The target is copper-exporting P-type ATPase A from Enterobacterales, possibly a single domain of it: MSHTIDLTLDGLSCGHCVKRVKESLEQRPDVESADVTIDHAAVTGSASAQALIDTIKQAGYGRS

The starting binder is an antibody Fv: VH: QVQLVQSGAEVKKPGSSVKVSCKASGYSFSDQAFHWVRQAPGQGLEWMGEIFPSFRAIDYNQRFKGRVTITADESTSTAYMELSSLRSEDTAVYYCARNDYDDSKALDIWGQGTLVTVSS VL: DIVMTQTPLSLSVTPGQPASISCRSSQSLLDSNGKANLHWYLQKPGQSPQLLIYEASNRASGVPDRFSGSGSGTDFTLKISRVEAEDVGVYYCMQNLLSPTTFGQGTKLEIK

Folding the sequences together gives this model.
């Protein structure tokens, strides 16, 4: 069943970082859509929260 | 060592709410996800939801639809689960469990469980 | 939701004999990194569940090597090479590939 997971993002500092995160999330077969801003993502689909967070980290978020 | 210590048993009337706490000991709270799993007497395990505190990300099992609220307080290393509009079938042991976000996704540490009895 | 089906639901085993528990998922649990999102837990009488096997085949810390897991895709097996009295309890498989996380019904292991 499809649903939306909201995530608070920390460390997105530029527009191409937002675009990269959105594209990485939307490339997943279990994601229908992702609305990404500098401080938030709303991801609709069937992906688990863990999977979404893994994808965000791989796209560069959380490198501190 | 990481340990999860839950609040004590509760007896509740139908229609009320319960809030169970789960305190993590250790320094790695921000890299952990916390899950709530319940078990009715003589029954199997039922996942209720999860929270990733550093992302404030929360995922709920839709079968609890609007009755469950999961929160976390990073300053006290404590996760909470509140279940509202209680019914007799909500009588169960409520477990918190964690996974180390940067390791396996398995629930490797479990709390001792909190018995919630819903009785009129 | 991904349905997890365990067989058998109950086992009665003579100490020293092997045991095998099957877990079948309604769809593949393999993620894009090639990992199986299937885990095994044991709940001993009166205790919280404890992790035995993660990602189908990896033993958790402190788990004896008589426990092993195998399988991929939709069919997974937990084996105990020689059952001991301390192995009594209910075994659960769990998937966390897709939300919601789901468990099998449990397999109760008893000693004859």
């Amino acid at each position: 069943m499809s649903h939306t997971i909201d995530l608070t993002l920390d460390g997105l500092s530029c527009g191409h970082c937002v675009k990269r995160v959105k594209e990485s999330l939307e490339q997943r077969p279990d994601v229908e859509s992702a609305d990404v801003t500098i401080d938030h993502a709303a991801v609709t689909g069937s992906a688990s929260a863990q999977a979404l967070i893994d994808t965000i980290k791989q796209a560069g978020y959380g490198r501190s | 060592q990481v340990q999860l210590v839950q609040s004590g048993a509760e007896v509740k009337k139908p229609g009320s709410s319960v809030k169970v706490s789960c305190k993590a000991s250790g320094y790695s709270f921000s890299d952990q996800a916390f899950h709530w799993v319940r078990q009715a007497p003589g029954q199997g395990l039922e996942w209720m939801g999860e929270i990733f505190p550093s992302f404030r990300a929360i995922d709920y099992n839709q079968r609890f639809k609007g009755r469950v609220t999961i929160t976390a307080d990073e300053s006290t290393s404590t996760a909470y689960m509140e279940l509202s509009s209680l019914r007799s079938e909500d009588t169960a042991v409520y477990y918190c469990a964690r996974n180390d976000y940067d390791d396996s996704k398995a629930l490797d540490i479990w709390g001792q469980g909190t018995l919630v009895t819903v009785s009129s | 939701d991904i349905v997890m089906t365990q067989t058998p639901l109950s086992l009665s085993v003579t100490p020293g004999q092997p045991a095998s528990i099957s877990c079948r998922s309604s769809q593949s649990l393999l993620d894009s990194n090639g990992k199986a999102n299937l885990h095994w837990y044991l709940q001993k009488p009166g205790q919280s569940p404890q992790l035995l096997i993660y990602e189908a085949s990896n033993r958790a810390s402190g788990v004896p090597d008589r426990f092993s897991g195998s399988g991929s895709g939709t069919d997974f097996t937990l084996k105990i090479s020689r059952v001991e009295a301390e192995d009594v309890g209910v075994y659960y498989c769990m998937q966390n590939l897709l939300s919601p996380t789901t468990f099998g019904q449990g397999t109760k292991l008893e000693i004859k």

HC and LC mark the antibody's heavy and light chains, each numbered sequentially, and residues without either label belong to the target. Every structure and outcome here comes from computation, not from measurement.

The site combines a helix carrying Ala49, Gln50, Ile53, Asp54 and Lys57 with a strand carrying His3, Ile5, Leu7 and Thr8. In the starting model, HC Phe52 of CDR-H2 rests on the helix, while HC Phe55, HC Arg56, HC Ala57 and HC Asp59 line the strand. From CDR-H3, HC Asn99 and HC Tyr101 meet Gln50, and HC Asp102 and HC Lys105 form salt bridges with Lys57 and Asp54, respectively. LC Ser99 shares a backbone hydrogen bond with Ser46 in a target loop.

What does LC S32E, which adds a negative charge to CDR-L1, do in the first round? Predicted binding is improved. The serine has no lasting contact with the target, whereas the longer glutamate forms a salt bridge with Arg28. That pairing is the likely source of the gain. The variant becomes the baseline, the best design so far and the one on which further substitutions are made.

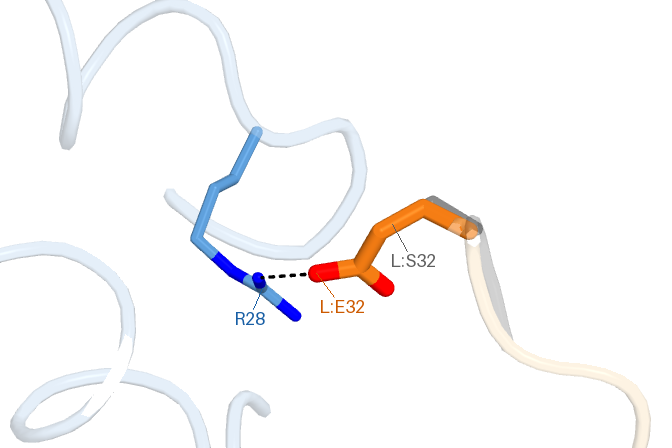
LC S32E is shown beside Arg28, with the old side chain gray, the new one orange and target residues blue. These views use one predicted model apiece and draw its polar contacts as dashes; the description keeps to bonds found in a majority of the models.

What about a positive charge next door, LC N33K? Predicted binding is essentially unchanged. The asparagine has no regular partner and the lysine only grazes Gln58, apparently too little to matter. The baseline keeps its asparagine.

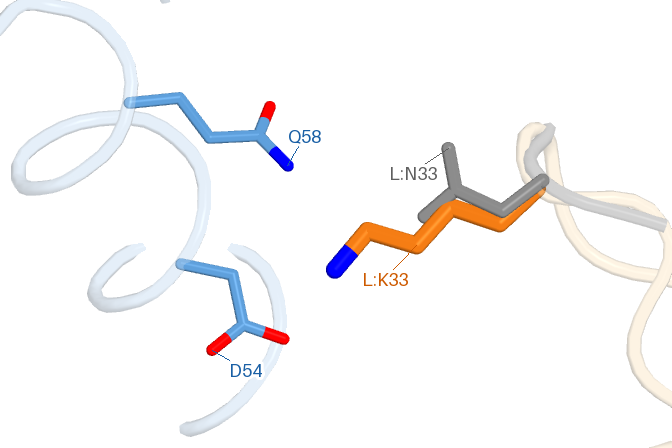
LC N33K is shown with Asp54 and Gln58 of the target.

How does HC S30R fare in CDR-H1? It is predicted to be tolerated, without gain, and is not kept. A serine that stays clear of the target gives way to an arginine near Arg63. Like charges repel, but these long, flexible side chains may have room to avoid each other.

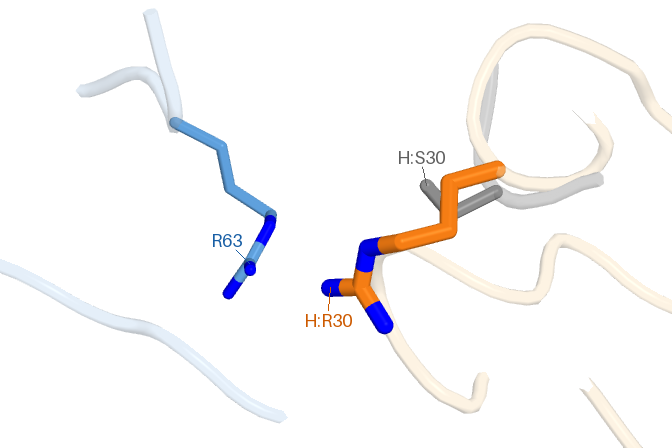
HC S30R is shown with the target's Arg63.

What happens when CDR-H2 takes HC F52Y/F55W/A57K together? Predicted binding is far weaker, and the baseline stands. Beforehand, HC Phe52 covers Ala49, Gln50 and Ile53, HC Phe55 lies against Leu7, Ile53 and Tyr61, and HC Ala57 touches Leu7. The variant cannot be placed reliably on the target, so its contacts are unknown. Added bulk and polarity plausibly suit this largely hydrophobic patch poorly, though no single substitution can be blamed.

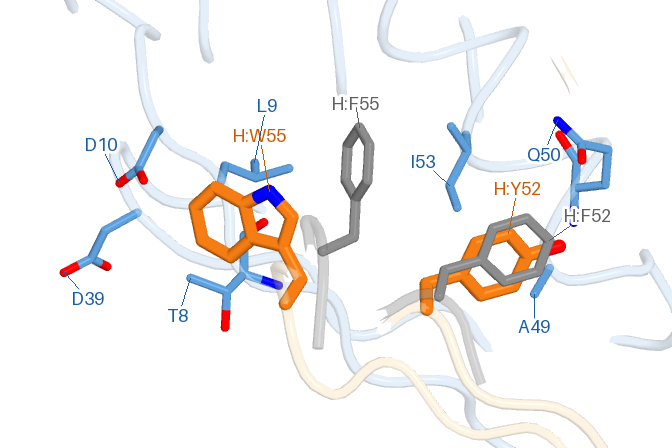
HC F55W and HC F52Y are laid onto the earlier design's pose, with target residues including Thr8, Leu9, Gln50 and Ile53.

Does HC K105W, paired with LC S99T, change the picture? This variant is predicted to bind more weakly and is dropped. Tryptophan leans on Gln50 as the lysine does. Threonine preserves the backbone hydrogen bond to Ser46 and adds packing against His3 and Ser46. These contacts do not explain the loss, a reminder that touching more of the target need not help.

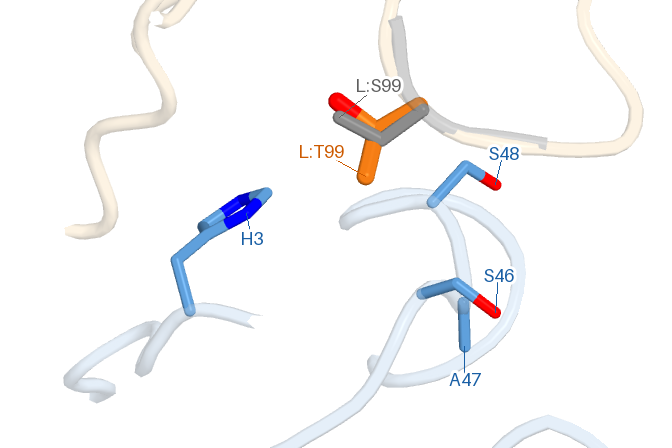
LC S99T is shown with the target's His3, Ser46, Ala47 and Ser48.

What if a hydroxyl is added, through HC F55Y? Predicted binding is about the same, so phenylalanine stays. Tyrosine retains the packing against Leu7 and Ile53 and the backbone hydrogen bond with Thr8, while exchanging Tyr61 for Gly62 as a neighbor. The ring common to both residues seems to do the work.

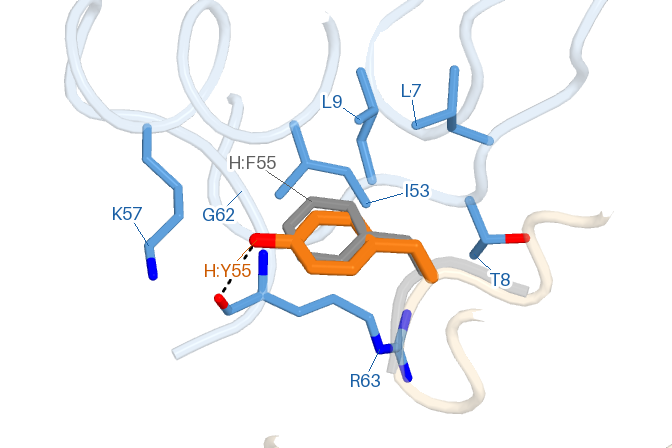
HC F55Y is shown among target residues including Leu7, Thr8, Ile53 and Gly62.

How does the design respond to HC A57M/K105H? Predicted binding is greatly reduced, and neither substitution is kept. In the baseline, the alanine meets Leu7 and the lysine meets Gln50, but the variant has no dependable placement to compare. Methionine may be too large for the alanine's space, although the histidine could also be responsible.

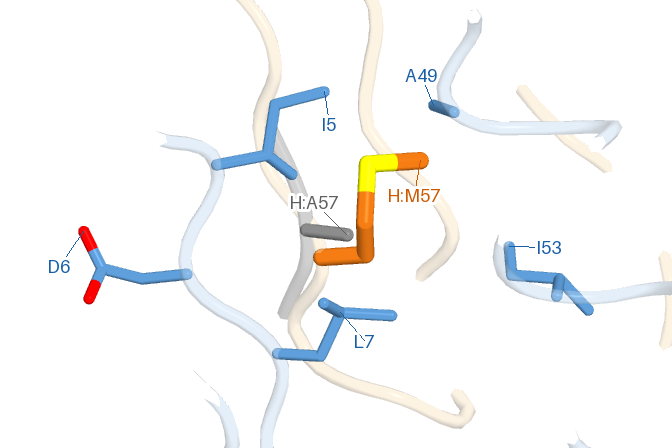
HC A57M is shown with the target's Ile5, Asp6, Leu7, Ala49 and Ile53.

What comes of LC N96F/L98P in CDR-L3? The pair is predicted to be damaging and is set aside. LC Phe96 trades the asparagine's faint contact with Ser48 for a faint one with Gln50. LC Pro98 gives up the leucine's packing against Asp30, and the backbone hydrogen bond between LC Ser99 and Ser46 disappears. Proline restricts backbone geometry and may reshape the loop, but it is not tested alone.

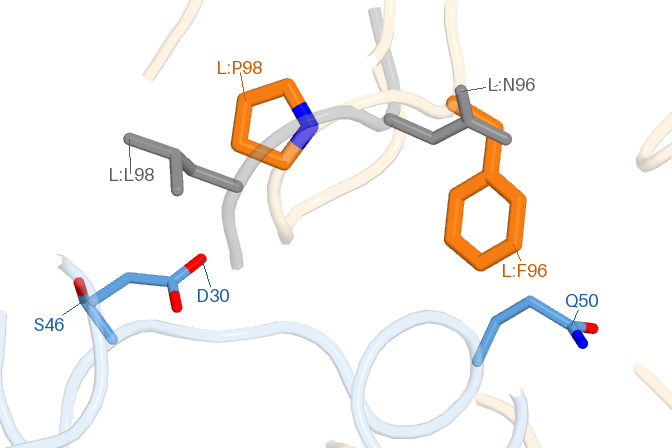
LC N96F/L98P is shown with the target's Asp30, Ser46 and Gln50.

What does exchanging one hydrophobic side chain for another do, in HC F55I? The variant is predicted to bind far more weakly, and the baseline holds. Phenylalanine spans Leu7, Ile53 and Tyr61 while its backbone bonds to Thr8; with isoleucine, no convincing arrangement emerges. Since tyrosine is tolerated here, the position probably needs the reach and flatness of a ring, which a branched aliphatic side chain lacks.

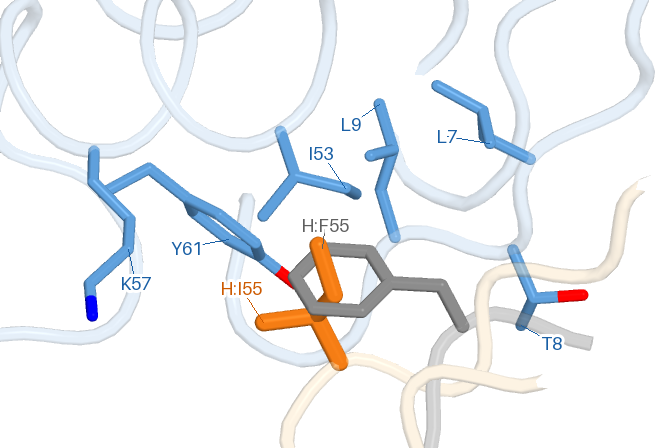
HC F55I is shown among target residues including Leu7, Thr8, Ile53 and Tyr61.

And HC A57R on its own? Predicted binding is much weaker, so alanine remains. Its methyl group sits against Leu7, whereas the arginine variant's position on the target is uncertain. A long, charged side chain probably cannot fit so near the strand. Crowding would also be consistent with the earlier rounds that put lysine or methionine here.

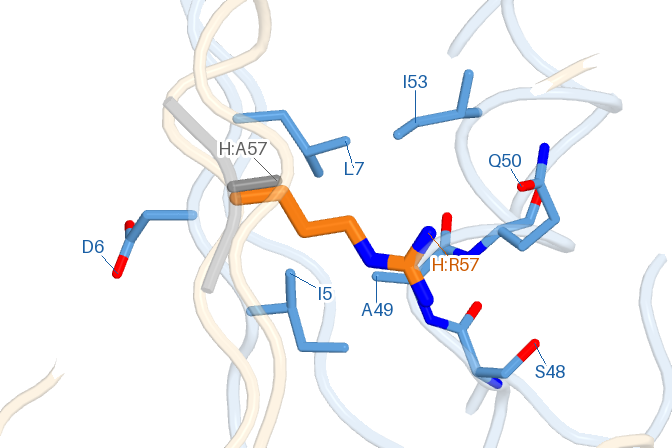
HC A57R is laid onto the earlier design's pose, with target residues including Ile5, Leu7, Ala49 and Ile53.

Where does HC Y101D with LC N96H lead? Predicted binding is roughly unchanged, and so the baseline stays. The tyrosine's packing against Ile53 and Lys57 is replaced by an aspartate that hydrogen bonds to Gln50 and forms a salt bridge with Lys57. However, it sits near the similarly charged Asp54, and HC Asp102 loses its own bridge to Lys57. LC His96 rests on Gln50, where the asparagine only brushes Ser48. Gains and losses may cancel.

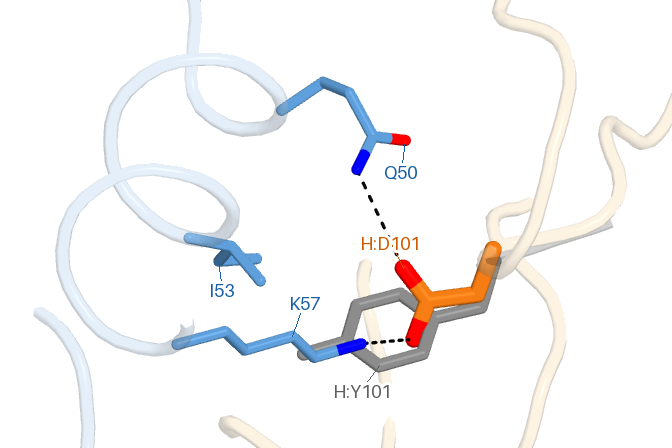
HC Y101D is shown with the target's Gln50, Ile53 and Lys57.

What follows from enlarging two alanines, with HC A33F and LC A36Q? Predicted binding is stronger, and both substitutions enter the baseline. Neither alanine has a steady contact, nor does LC Gln36, but HC Phe33 in CDR-H1 settles onto Ala49, Gln50 and Ile53, taking over the first two from HC Phe52. HC Tyr101 gains packing and a hydrogen bond with Asp54, and LC Ser99 gains a hydrogen bond to His3, while HC Asp102 loses its bridge to Lys57. Covering the helix with a ring is the likelier cause, though the round does not separate the two substitutions.

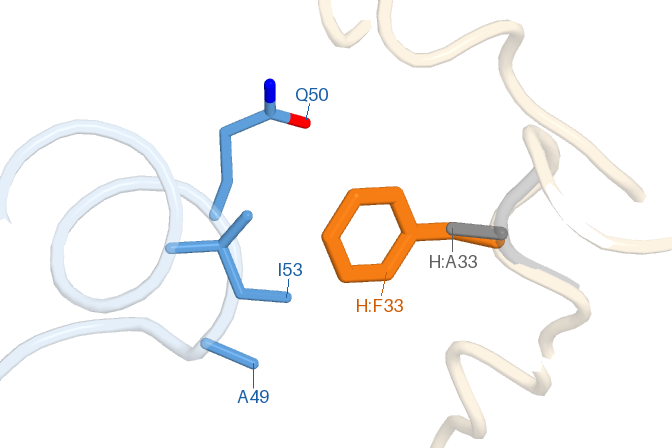
HC A33F is shown with the target's Ala49, Gln50 and Ile53.

How does HC N99Y do alongside LC E32K/S99T? The combination is predicted to be severely damaging and is discarded. HC Tyr99 keeps the asparagine's hydrogen bond to Gln50 and adds packing there, while HC Lys105 loses that contact. LC Lys32 turns the salt bridge with Arg28 into a meeting of positive charges. LC Thr99 lies against His3 and Ser46 but lacks the serine's hydrogen bonds to them. Charge reversal and lost hydrogen bonds are both plausible causes, amid other shifts in CDR-H2 and CDR-H3.

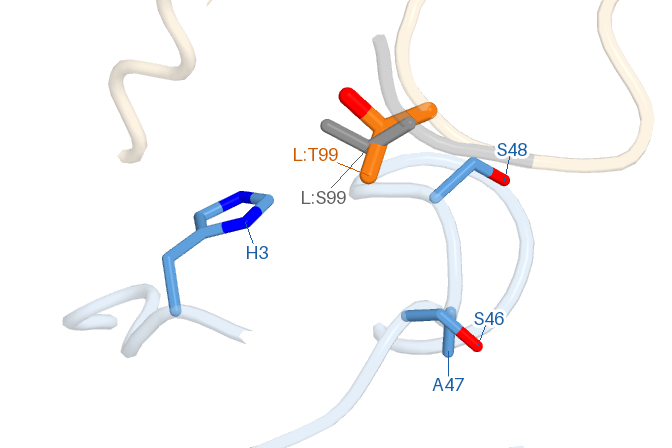
LC S99T is drawn for this variant with the target's His3, Ser46, Ala47 and Ser48.

What is the effect of HC S30R/D102Y with LC E32D? The set is predicted to be tolerated but brings no advance, so it is not adopted. HC Arg30, like the serine, finds no steady partner, and HC Tyr102 skims Lys57 in place of a now unengaged aspartate. The shorter LC Asp32 only just reaches Arg28. Losing that salt bridge has no evident cost here, perhaps because the negative charge remains nearby or the other substitutions compensate.

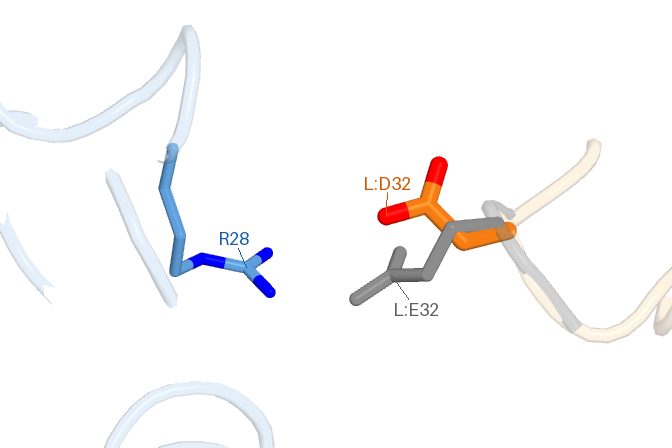
LC E32D is shown with the target's Arg28.

What does LC L98E, which brings a negative charge to CDR-L3, do? Predicted binding is reduced, and leucine is kept. The leucine lightly touches Asp30 and Ser46, while glutamate holds on to neither, possibly because Asp30 repels it. Elsewhere, HC Asp59 loses its packing against His3, HC Phe55 shifts from Tyr61 to Gly62, and Arg63 gains a backbone hydrogen bond with HC Ser54 but comes near the like-charged HC Arg56.

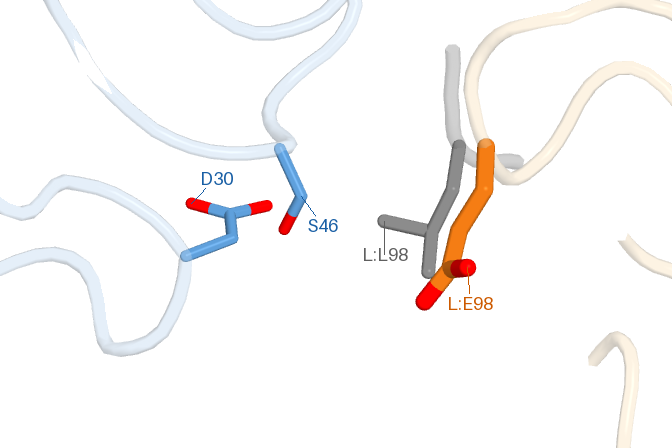
LC L98E is shown with the target's Asp30 and Ser46.

What happens when LC N33K returns, this time with HC K105R? Predicted binding stays about level, and neither substitution is carried forward. Arginine lies against Gln50 much as lysine does. LC Lys33 forms a salt bridge with Asp54 from a previously idle position, and HC Tyr101 adds a backbone hydrogen bond to Gln50. The contacts leave it unclear why these additions bring no benefit.

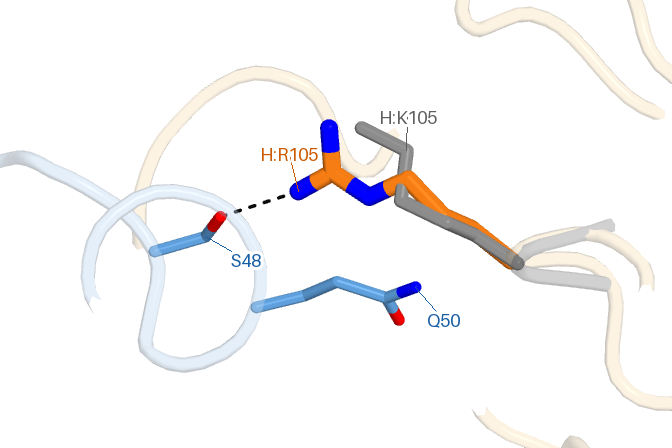
HC K105R is shown with the target's Ser48 and Gln50.

What about HC S28G/K105R with LC L97N? This variant is predicted to bind more tightly and becomes the baseline. HC Arg105 keeps the lysine's contact with Gln50 and now hydrogen bonds to Ser48, and HC Tyr101 again gains a backbone hydrogen bond to Gln50. HC position 28 stays off the target, and LC position 97 brushes Ser48 both before and after. The bond to Ser48 may help, but the same arginine brings no gain when paired with LC N33K, so credit goes to the combination.

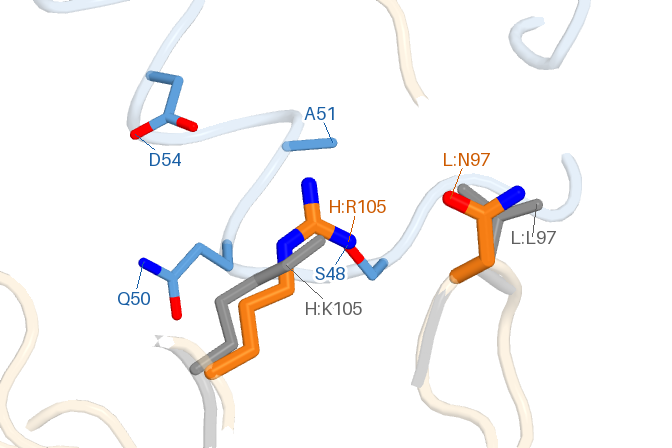
HC K105R and LC L97N are shown with the target's Ser48, Gln50, Ala51 and Asp54.

This is the best design overall. It carries HC S28G/A33F/K105R and LC S32E/A36Q/L97N, and its predicted binding is far stronger than at the start, with a confidently modelled interface. Its sequence is: VH: QVQLVQSGAEVKKPGSSVKVSCKASGYGFSDQFFHWVRQAPGQGLEWMGEIFPSFRAIDYNQRFKGRVTITADESTSTAYMELSSLRSEDTAVYYCARNDYDDSRALDIWGQGTLVTVSS VL: DIVMTQTPLSLSVTPGQPASISCRSSQSLLDENGKQNLHWYLQKPGQSPQLLIYEASNRASGVPDRFSGSGSGTDFTLKISRVEAEDVGVYYCMQNNLSPTTFGQGTKLEIK

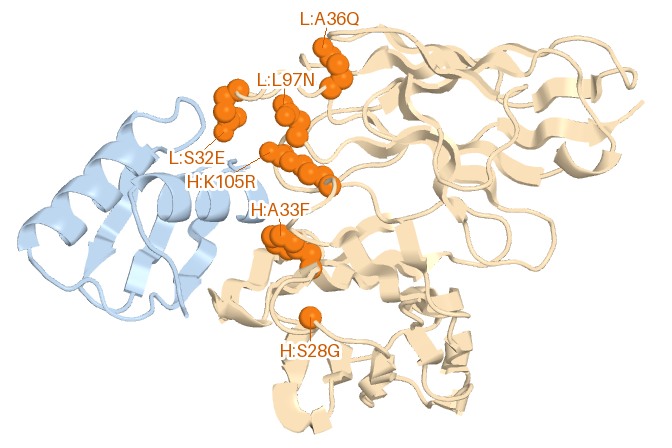
The whole final complex is shown with the target pale blue, the binder pale orange and the side chains that differ from the start as orange spheres.

Against this target, the predictions favor aromatic cover for the surface around Leu7, Ala49 and Ile53. The best design supplies it with phenylalanines at HC positions 33, 52 and 55. HC position 55, whose backbone bonds to Thr8, accepts tyrosine but not isoleucine, and HC position 57 does best as a small alanine.

Around that core, the predictions favor an acidic residue at LC position 32 facing Arg28, leucine at LC position 98 beside Asp30, and serine at LC position 99 for hydrogen bonds to His3 and Ser46. HC Asp59 also bonds to His3, while HC Asn99, HC Tyr101 and HC Arg105 provide polar partners for Gln50, Asp54 and Ser48. The predictions disfavor long side chains at HC position 57 and glutamate at LC position 98. On the less certain evidence of combined substitutions, they also disfavor lysine at LC position 32, proline at LC position 98, threonine at LC position 99, and tryptophan or histidine at HC position 105.